User: The target is a CBS domain-containing protein. Its site is mostly helical, with hydrophobic patches beside acidic loops.

Target sequence: MGTMPVRHLDCSPVVTVPATAPVREVVEELNGDDTDAVVVVDGAEPVGIVTFEDVALAIPHHDDVASMPAREVMTPNPVVLPESADAMDLPRVVDDHDVEQVPLVDADGNLTGIVGMTELVASVSEELRAVGDARDAYSPDYLDTARESRPSREGRVFRLSVGTED

Starting minibinder, 68 residues: MSSNEELAKEVLELMRWRVEKFLALLEELERLGTALGRPIISSFRKMLRRFERVFDILYDYLEEERRQ

Folding the sequences together gives this model.
Amino acid sequence: MGTMPVRHLDCSPVVTVPATAPVREVVEELNGDDTDAVVVVDGAEPVGIVTFEDVALAIPHHDDVASMPAREVMTPNPVVLPESADAMDLPRVVDDHDVEQVPLVDADGNLTGIVGMTELVASVSEELRAVGDARDAYSPDYLDTARESRPSREGRVFRLSVGTED
Amino acid sequence: MSSNEELAKEVLELMRWRVEKFLALLEELERLGTALGRPIISSFRKMLRRFERVFDILYDYLEEERRQ
């Protein structure tokens, strides 16, 4: 785990757009591939990243965000990691730079992928679930009690989404 | 309805998928306990606040559009 390269977390092709692409296209990409971020590229080099937050921040300030070019809503000069970096460098980068997703680059600075905390936690959880299944044969009661202590989180999420159903 | 109003509603719908995924990961993080350490828990707490901020921005925008 501590020596696993960060590229091993990335199982899907990274989604990219050119800087001139309209935000409409970016939002379609965010919808179509279960993607949390779209990377804006100049050739093979990452020059920006667009998330749902970036789009949301633009909406109150512009008349037609969907028609704006991606470069006008993107976060430019994204924080990147070498694809060979240790996967456990990812939490530090995410926290230090307050980002959701980190593009991966090769030695030439060319984009090779993208990862976030979801990929890291999923990888670690899969490993621990396999170990936990073996342990549950001997001590299952503690785990069940811990899960029962968090029933109300779903209600918070439901309230945040109520406005979209009007 | 304006194109921004339509876009805001679309972004809110798409973010439900992210919130559901985030809640599943938070549940997994609770199972992992201290195995991942405080920096990972801190990062998830910050991500939750970013989701809340995005919802607040778009909800406030849509409310103002209704008043106009």
């Amino acid at each position: 785990m501590g020596t696993m390269p960060v590229r091993h977390l990335d199982c899907s092709p990274v989604v990219t757009v050119p800087a001139t692409a309209p935000v409409r296209e970016v939002v379609e990409e965010l919808n179509g591939d279960d993607t949390d971020a779209v990377v804006v590229v100049d050739g093979a080099e990452p020059v920006g990243i667009v998330t749902f937050e970036d789009v949301a921040l633009a909406i109150p300030h512009h008349d037609d965000v969907a028609s704006m070019p991606a470069r006008e809503v993107m976060t430019p000069n994204p924080v990147v990691l070498p694809e060979s970096a240790d996967a456990m460098d990812l939490p530090r980068v995410v926290d230090d730079h307050d980002v959701e997703q980190v593009p991966l680059v090769d030695a030439d600075g060319n984009l090779t992928g993208i990862v976030g905390m979801t990929e890291l936690v999923a990888s670690v959880s899969e490993e621990l679930r396999a170990v936990g299944d073996a342990r549950d044969a001997y001590s299952p009661d503690y785990l069940d009690t811990a899960r029962e202590s968090r029933p109300s989180r779903e209600g918070r999420v439901f309230r945040l989404s109520v406005g979209t159903e009007d | 309805m304006s194109s921004n109003e339509e876009l805001a509603k679309e972004v809110l719908e798409l973010m439900r998928w992210r919130v559901e995924k985030f809640l599943a990961l938070l549940e997994e993080l609770e199972r992992l306990g201290t195995a991942l350490g405080r920096p990972i828990i801190s990062s998830f707490r910050k991500m939750l606040r970013r989701f809340e901020r995005v919802f607040d921005i778009l909800y406030d925008y849509l409310e103002e559009e209704r008043r106009q």

How are edits to the binder judged?

Model: Structures and outcomes alike come from comparing computed models, not from measurement. Each mutant is compared with the template, the best design so far.

User: What do Asn4Val, Leu7Asn and Glu30Lys do?

Model: Asn4 hydrogen-bonds to the target backbone around His62, Leu7 nestles among target Val27, Val55, Ile59, Val65 and Ala66, and Glu30 has no steady partner. The mutant is predicted to bind far worse, with no reliable pose, probably because helix 1 loses its anchorage.

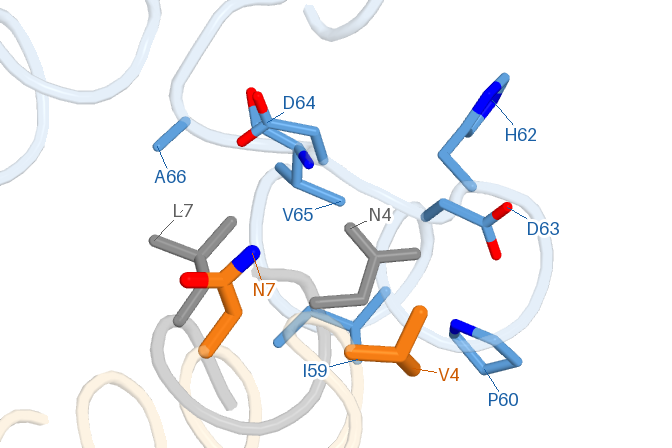
Leu7Asn and Asn4Val, with old side chains gray, new ones orange and target residues, including Ile59 and Val65, blue. Only one of the repeated predictions is pictured each time, with dashes for its possible hydrogen bonds; the text follows the consensus of the predictions, so the two can differ.

User: And Arg16Tyr, Arg31Met and Lys46Ser?

Model: The arginines hardly engage, while Lys46 forms a salt bridge with target Asp95. Predicted binding is about the same. Ser46 only grazes Asp95, so that bridge seems dispensable.

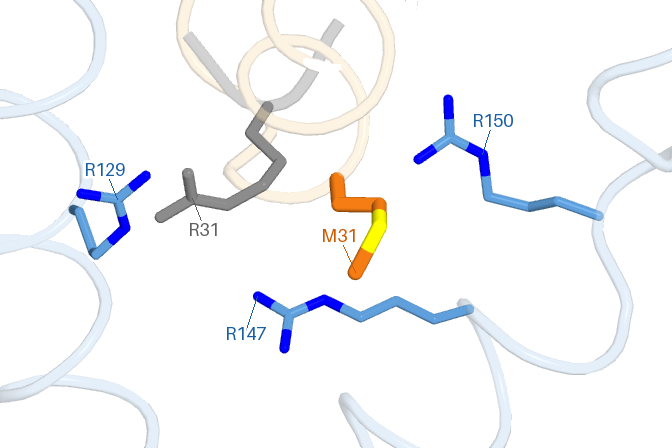
Arg31Met near target Arg147 and Arg150.

User: Val11Pro with Ser42Leu?

Model: Val11 rests on target Phe52, and Ser42 brushes target Asp95. This pair is predicted to bind far worse. No dependable pose emerges, perhaps because proline disrupts helix 1.

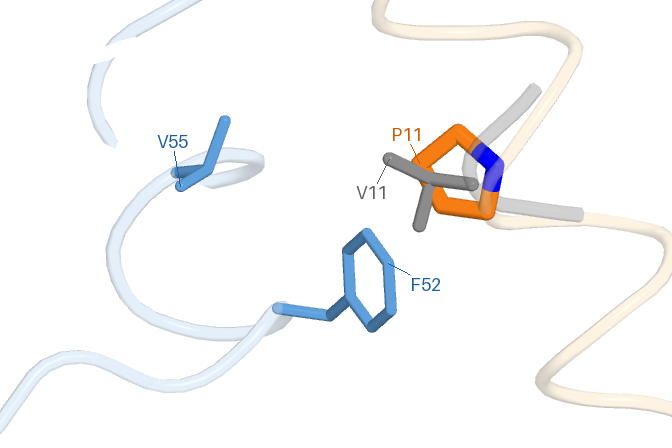
Val11Pro beside target Phe52 and Val55.

User: Leu7His with Arg18Asp?

Model: Leu7 fills its hydrophobic pocket, and Arg18 pairs with target Asp36 and Glu100. Predicted binding is far worse, and the pose is uncertain. A polar ring in the pocket or an acid facing acids could be responsible.

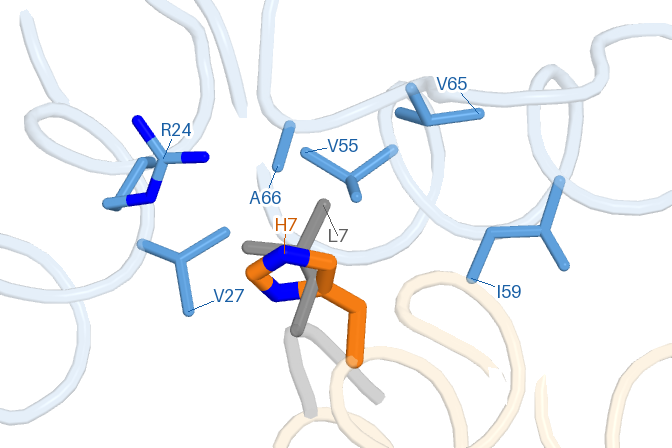
Leu7His among target Val27, Val55 and Ile59.

User: What about Leu14Met, Ile40Val and Arg53Val?

Model: Leu14 touches target Asn31 and Phe52, Ile40 meets target Pro91 and Met117, and Arg53 skims target Glu53. The mutant is predicted to bind similarly. Met14 and Val40 keep those partners, which may explain the tolerance.

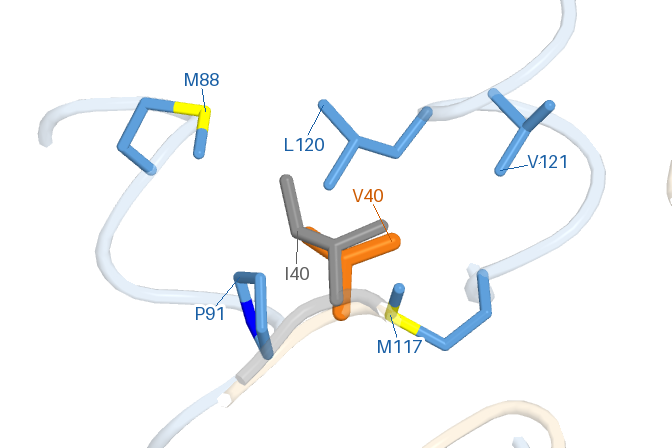
Ile40Val near target Pro91 and Met117.

User: Val54Ile with Tyr61Asp?

Model: Val54 lies against target Glu53, and Tyr61 covers target Ile59 and Pro60. The prediction is far worse binding. Ile54 keeps its contact, but Asp61 scarcely reaches Ile59, suggesting that this nonpolar patch needs the ring's cover.

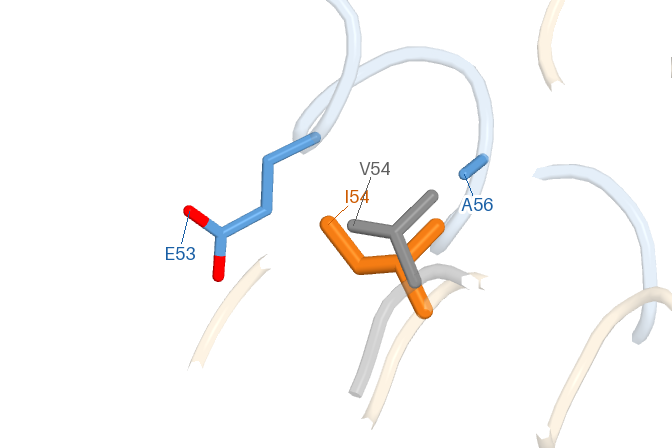
Val54Ile by target Glu53 and Ala56, with the old binder overlaid on the new pose.

User: Glu30Asp, Arg50Lys and Arg53Glu?

Model: Of these, only Arg50 engages firmly, bridging target Glu53, Asp98 and Glu100. Predicted binding holds level. Lys50 still pairs with target Glu53 and Glu100, apparently enough despite the binder's new acid nearby.

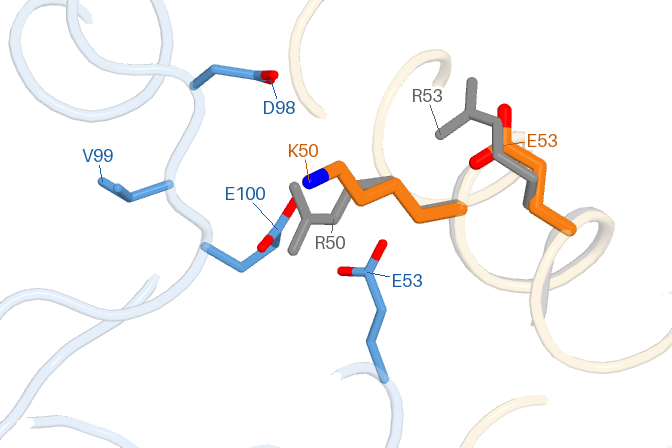
Arg50Lys and Arg53Glu near target Glu53, Asp98 and Glu100.

User: Val19Leu, Arg31Leu and Lys46Tyr?

Model: Only Lys46 has a steady partner, target Asp95. This mutant is predicted to bind about equally well. Tyr46 meets target Val94 and hydrogen-bonds to nearby backbone, but contacts lost elsewhere may offset that.

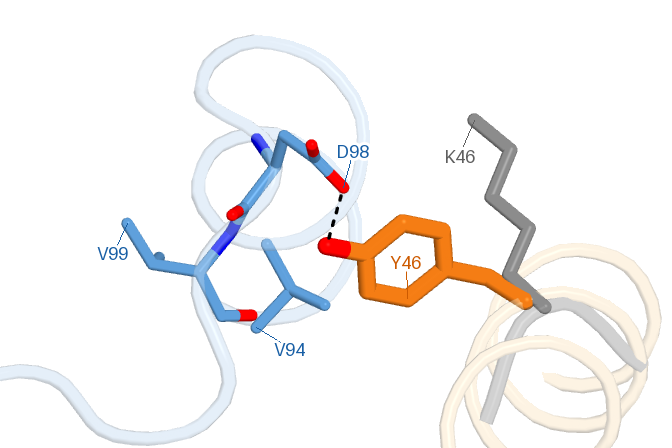
Lys46Tyr by target Val94, Asp98 and Val99, with the old binder overlaid on the new pose.

User: How do Glu10Met, Leu26Tyr and Glu30Arg fare?

Model: Glu10 pairs with target Arg24 and touches target Val27; the others lack stable contacts. Predicted binding is essentially unchanged. Met10 retains only the Val27 contact, so this bridge also looks optional.

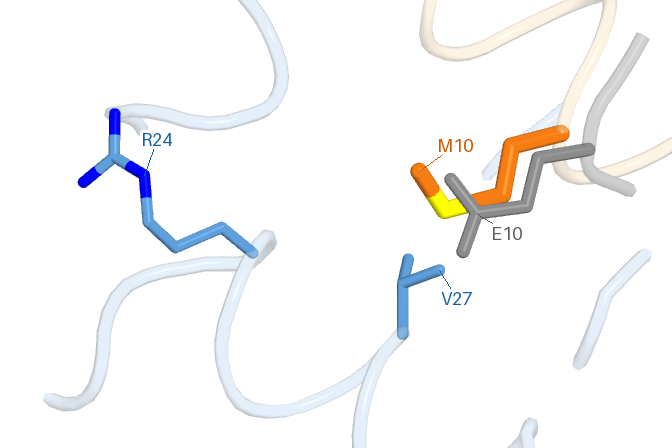
Glu10Met beside target Arg24 and Val27.

User: Leu7Met, Arg18Ser and Arg50Gly?

Model: Leu7 occupies its pocket, and both arginines pair with target acids. The mutant is predicted to bind worse. Met7 still fills the pocket and Ser18 hydrogen-bonds to target Asp36, but Gly50 has no steady partner. Losing both positive charges is the likelier cause.

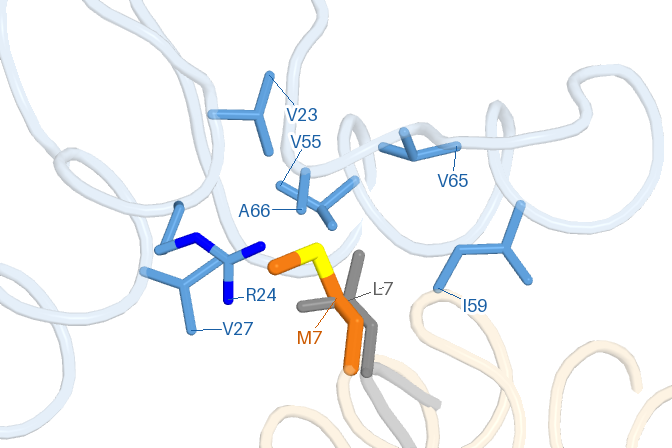
Leu7Met among target Val23, Val27 and Ile59.

User: Arg16Lys, Ser43Arg and Phe55Tyr?

Model: Arg16 and Ser43 make glancing contacts, and Phe55 rests on target Leu160. Predicted binding stays comparable. Arg43 bridges target Asp98 and Glu100, and Lys16 and Tyr55 meet target Phe158, but losses such as binder Lys46's bridge may cancel the gains.

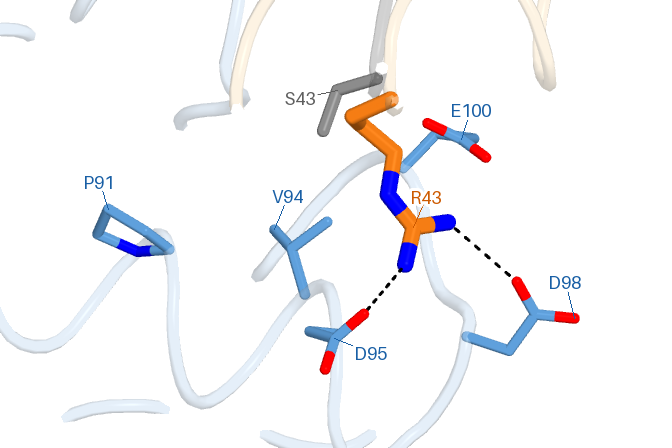
Ser43Arg near target Val94, Asp98 and Glu100.

User: Val11Phe, Glu30Asn and Phe51Asn?

Model: Val11 touches target Phe52, Glu30 is free, and Phe51 grazes target Glu100. Together they are predicted to bind worse. Phe11 reaches target Val55 while binder Leu7 loses it, which suggests crowding, though removing Phe51 could also matter.

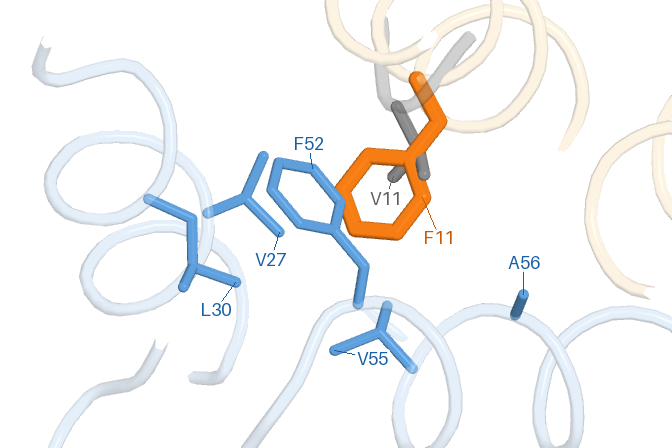
Val11Phe among target Val27, Phe52 and Val55.

User: Glu27Trp with Leu58Glu?

Model: Glu27 lacks a steady partner, and Leu58 sits on target Ala56 and Ile59. Predicted binding is worse. Trp27 reaches target Arg150, but Glu58 holds a charge against the nonpolar patch, probably at a cost in lost hydration.

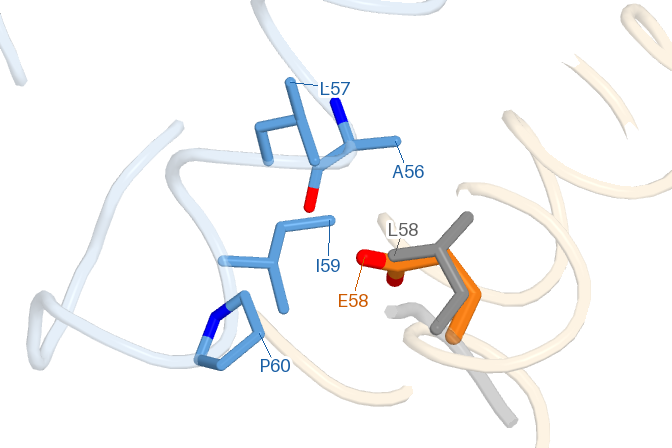
Leu58Glu against target Ala56 and Ile59.

User: What of Leu14Ile, Leu23Ser and Lys46Ile?

Model: Leu14 contacts target Asn31 and Phe52, Leu23 is unengaged, and Lys46 bridges target Asp95. Little changes in predicted binding. Ile14 keeps both partners, and the lost bridge again seems expendable.

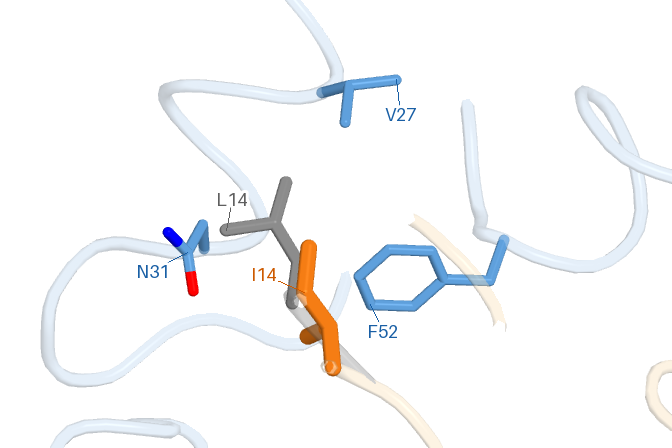
Leu14Ile beside target Asn31 and Phe52.

User: Ser3Pro with Glu13Asp?

Model: Ser3 hydrogen-bonds to target Asp64, while Glu13 has no lasting contact. The pair is predicted to bind much like the template. Pro3 gives up that bond, but proline generally fits a helix's first turn.

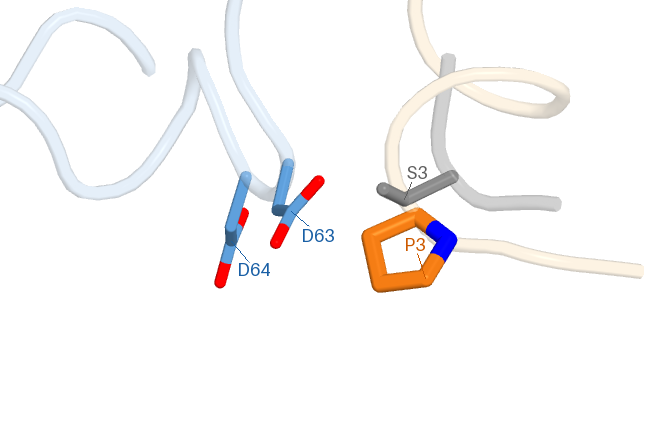
Ser3Pro near target Asp63 and Asp64.

User: Ser3Pro, Leu14Ile and Ser43Arg together?

Model: Ser3 bonds to target Asp64, Leu14 touches target Asn31 and Phe52, and Ser43 skims the target around Val94. This mutant is predicted to bind better and becomes the template. Pro3 and Ile14 keep those neighbours, Arg43 bridges target Asp95, Asp98 and Glu100, and binder Arg18 gains hydrogen bonds to target backbone. Fuller charge pairing may help, but each edit also appeared in a neutral mutant, so none earns sole credit.

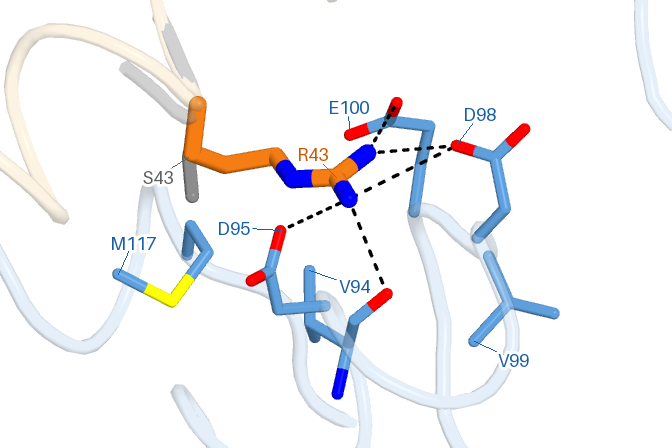
Ser43Arg by target Asp95, Asp98 and Glu100, with the old binder overlaid on the new pose.

User: Leu7Arg with Tyr61Arg?

Model: Both original residues cover hydrophobic surface around target Ile59. The mutant is predicted to bind far worse, without a trustworthy pose. Charged groups probably suit that surface poorly.

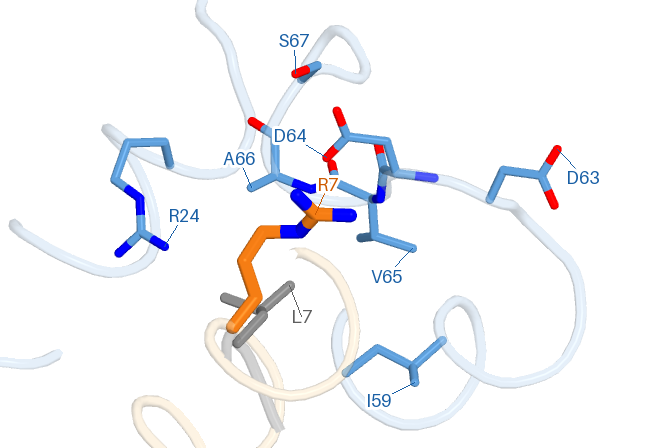
Leu7Arg near target Ile59 and Val65, with the mutant overlaid on the template's pose.

User: Met15Ala with Leu29Gln?

Model: Met15 leans on target Phe52, and Leu29 has no steady contact. This pair is predicted to bind better, so both edits join the template. Ala15 still touches Phe52, Gln29 meets target Val121, and binder Glu20 pairs with target Arg150. The smaller alanine may let the helix resettle, though neither edit appears alone.

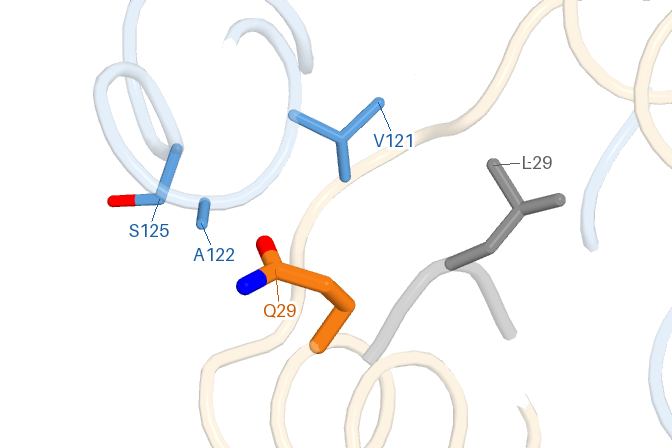
Leu29Gln by target Val121 and Ser125, with the old binder overlaid on the new pose.

User: Arg18Tyr, Pro39Gln and Tyr61Phe?

Model: Arg18 bridges target Asp36 and bonds to nearby backbone, Pro39 is unengaged, and Tyr61 covers target Ile59 and Pro60. Predicted binding is worse. Phe61 keeps its partners and Gln39 gains hydrogen bonds. Tyr18 packs widely but cannot form the salt bridge, plausibly the deciding loss.

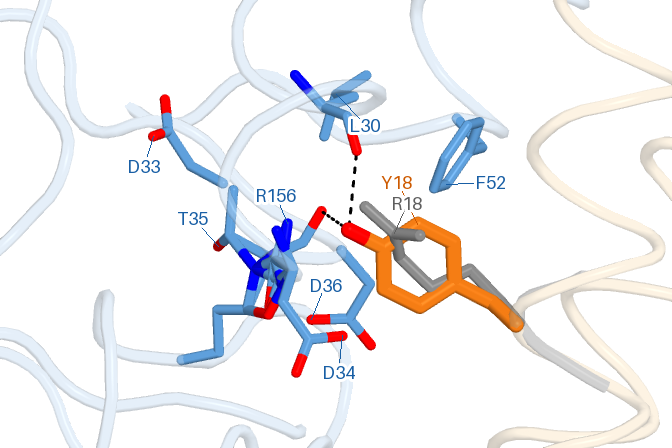
Arg18Tyr by target Asp36, Phe52 and Arg156, with the old binder overlaid on the new pose.

User: Which design comes out best?

Model: The best predicted binder carries Ser3Pro, Leu14Ile, Met15Ala, Leu29Gln and Ser43Arg, and its interface is modelled with confidence.

Final sequence: MSPNEELAKEVLEIARWRVEKFLALLEEQERLGTALGRPIISRFRKMLRRFERVFDILYDYLEEERRQ

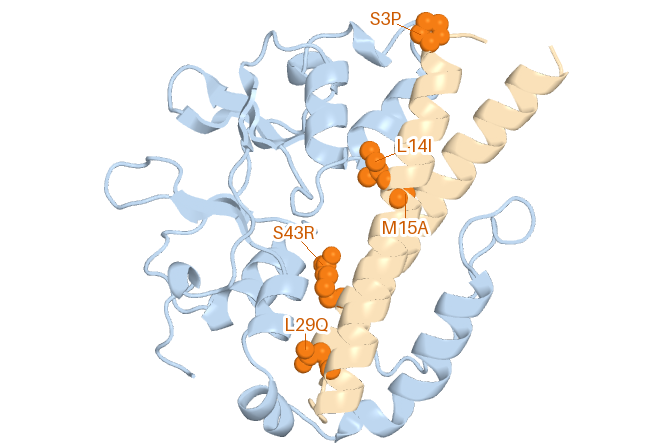
The final complex, with the target pale blue, the binder pale orange and changed side chains as orange spheres.

User: So what does this target want?

Model: The predictions favor nonpolar cover from target Val27 and Phe52 across to Ile59 and Pro60. On the binder, that means Leu7, a compact Val11, a hydrophobic residue at 14, Leu58 and an aromatic ring at 61, with Asn4 bonding to target backbone. They also favor positive side chains at binder positions 18, 43 and 50, facing the target's acids, and Ala15 together with Gln29. Binder positions 10 and 46 look permissive.

Because the edits come in groups, the warnings are inferences: avoid polar or charged residues at binder position 7, charges at 58 and 61, proline or bulk at 11, and losing the positive charge at 18.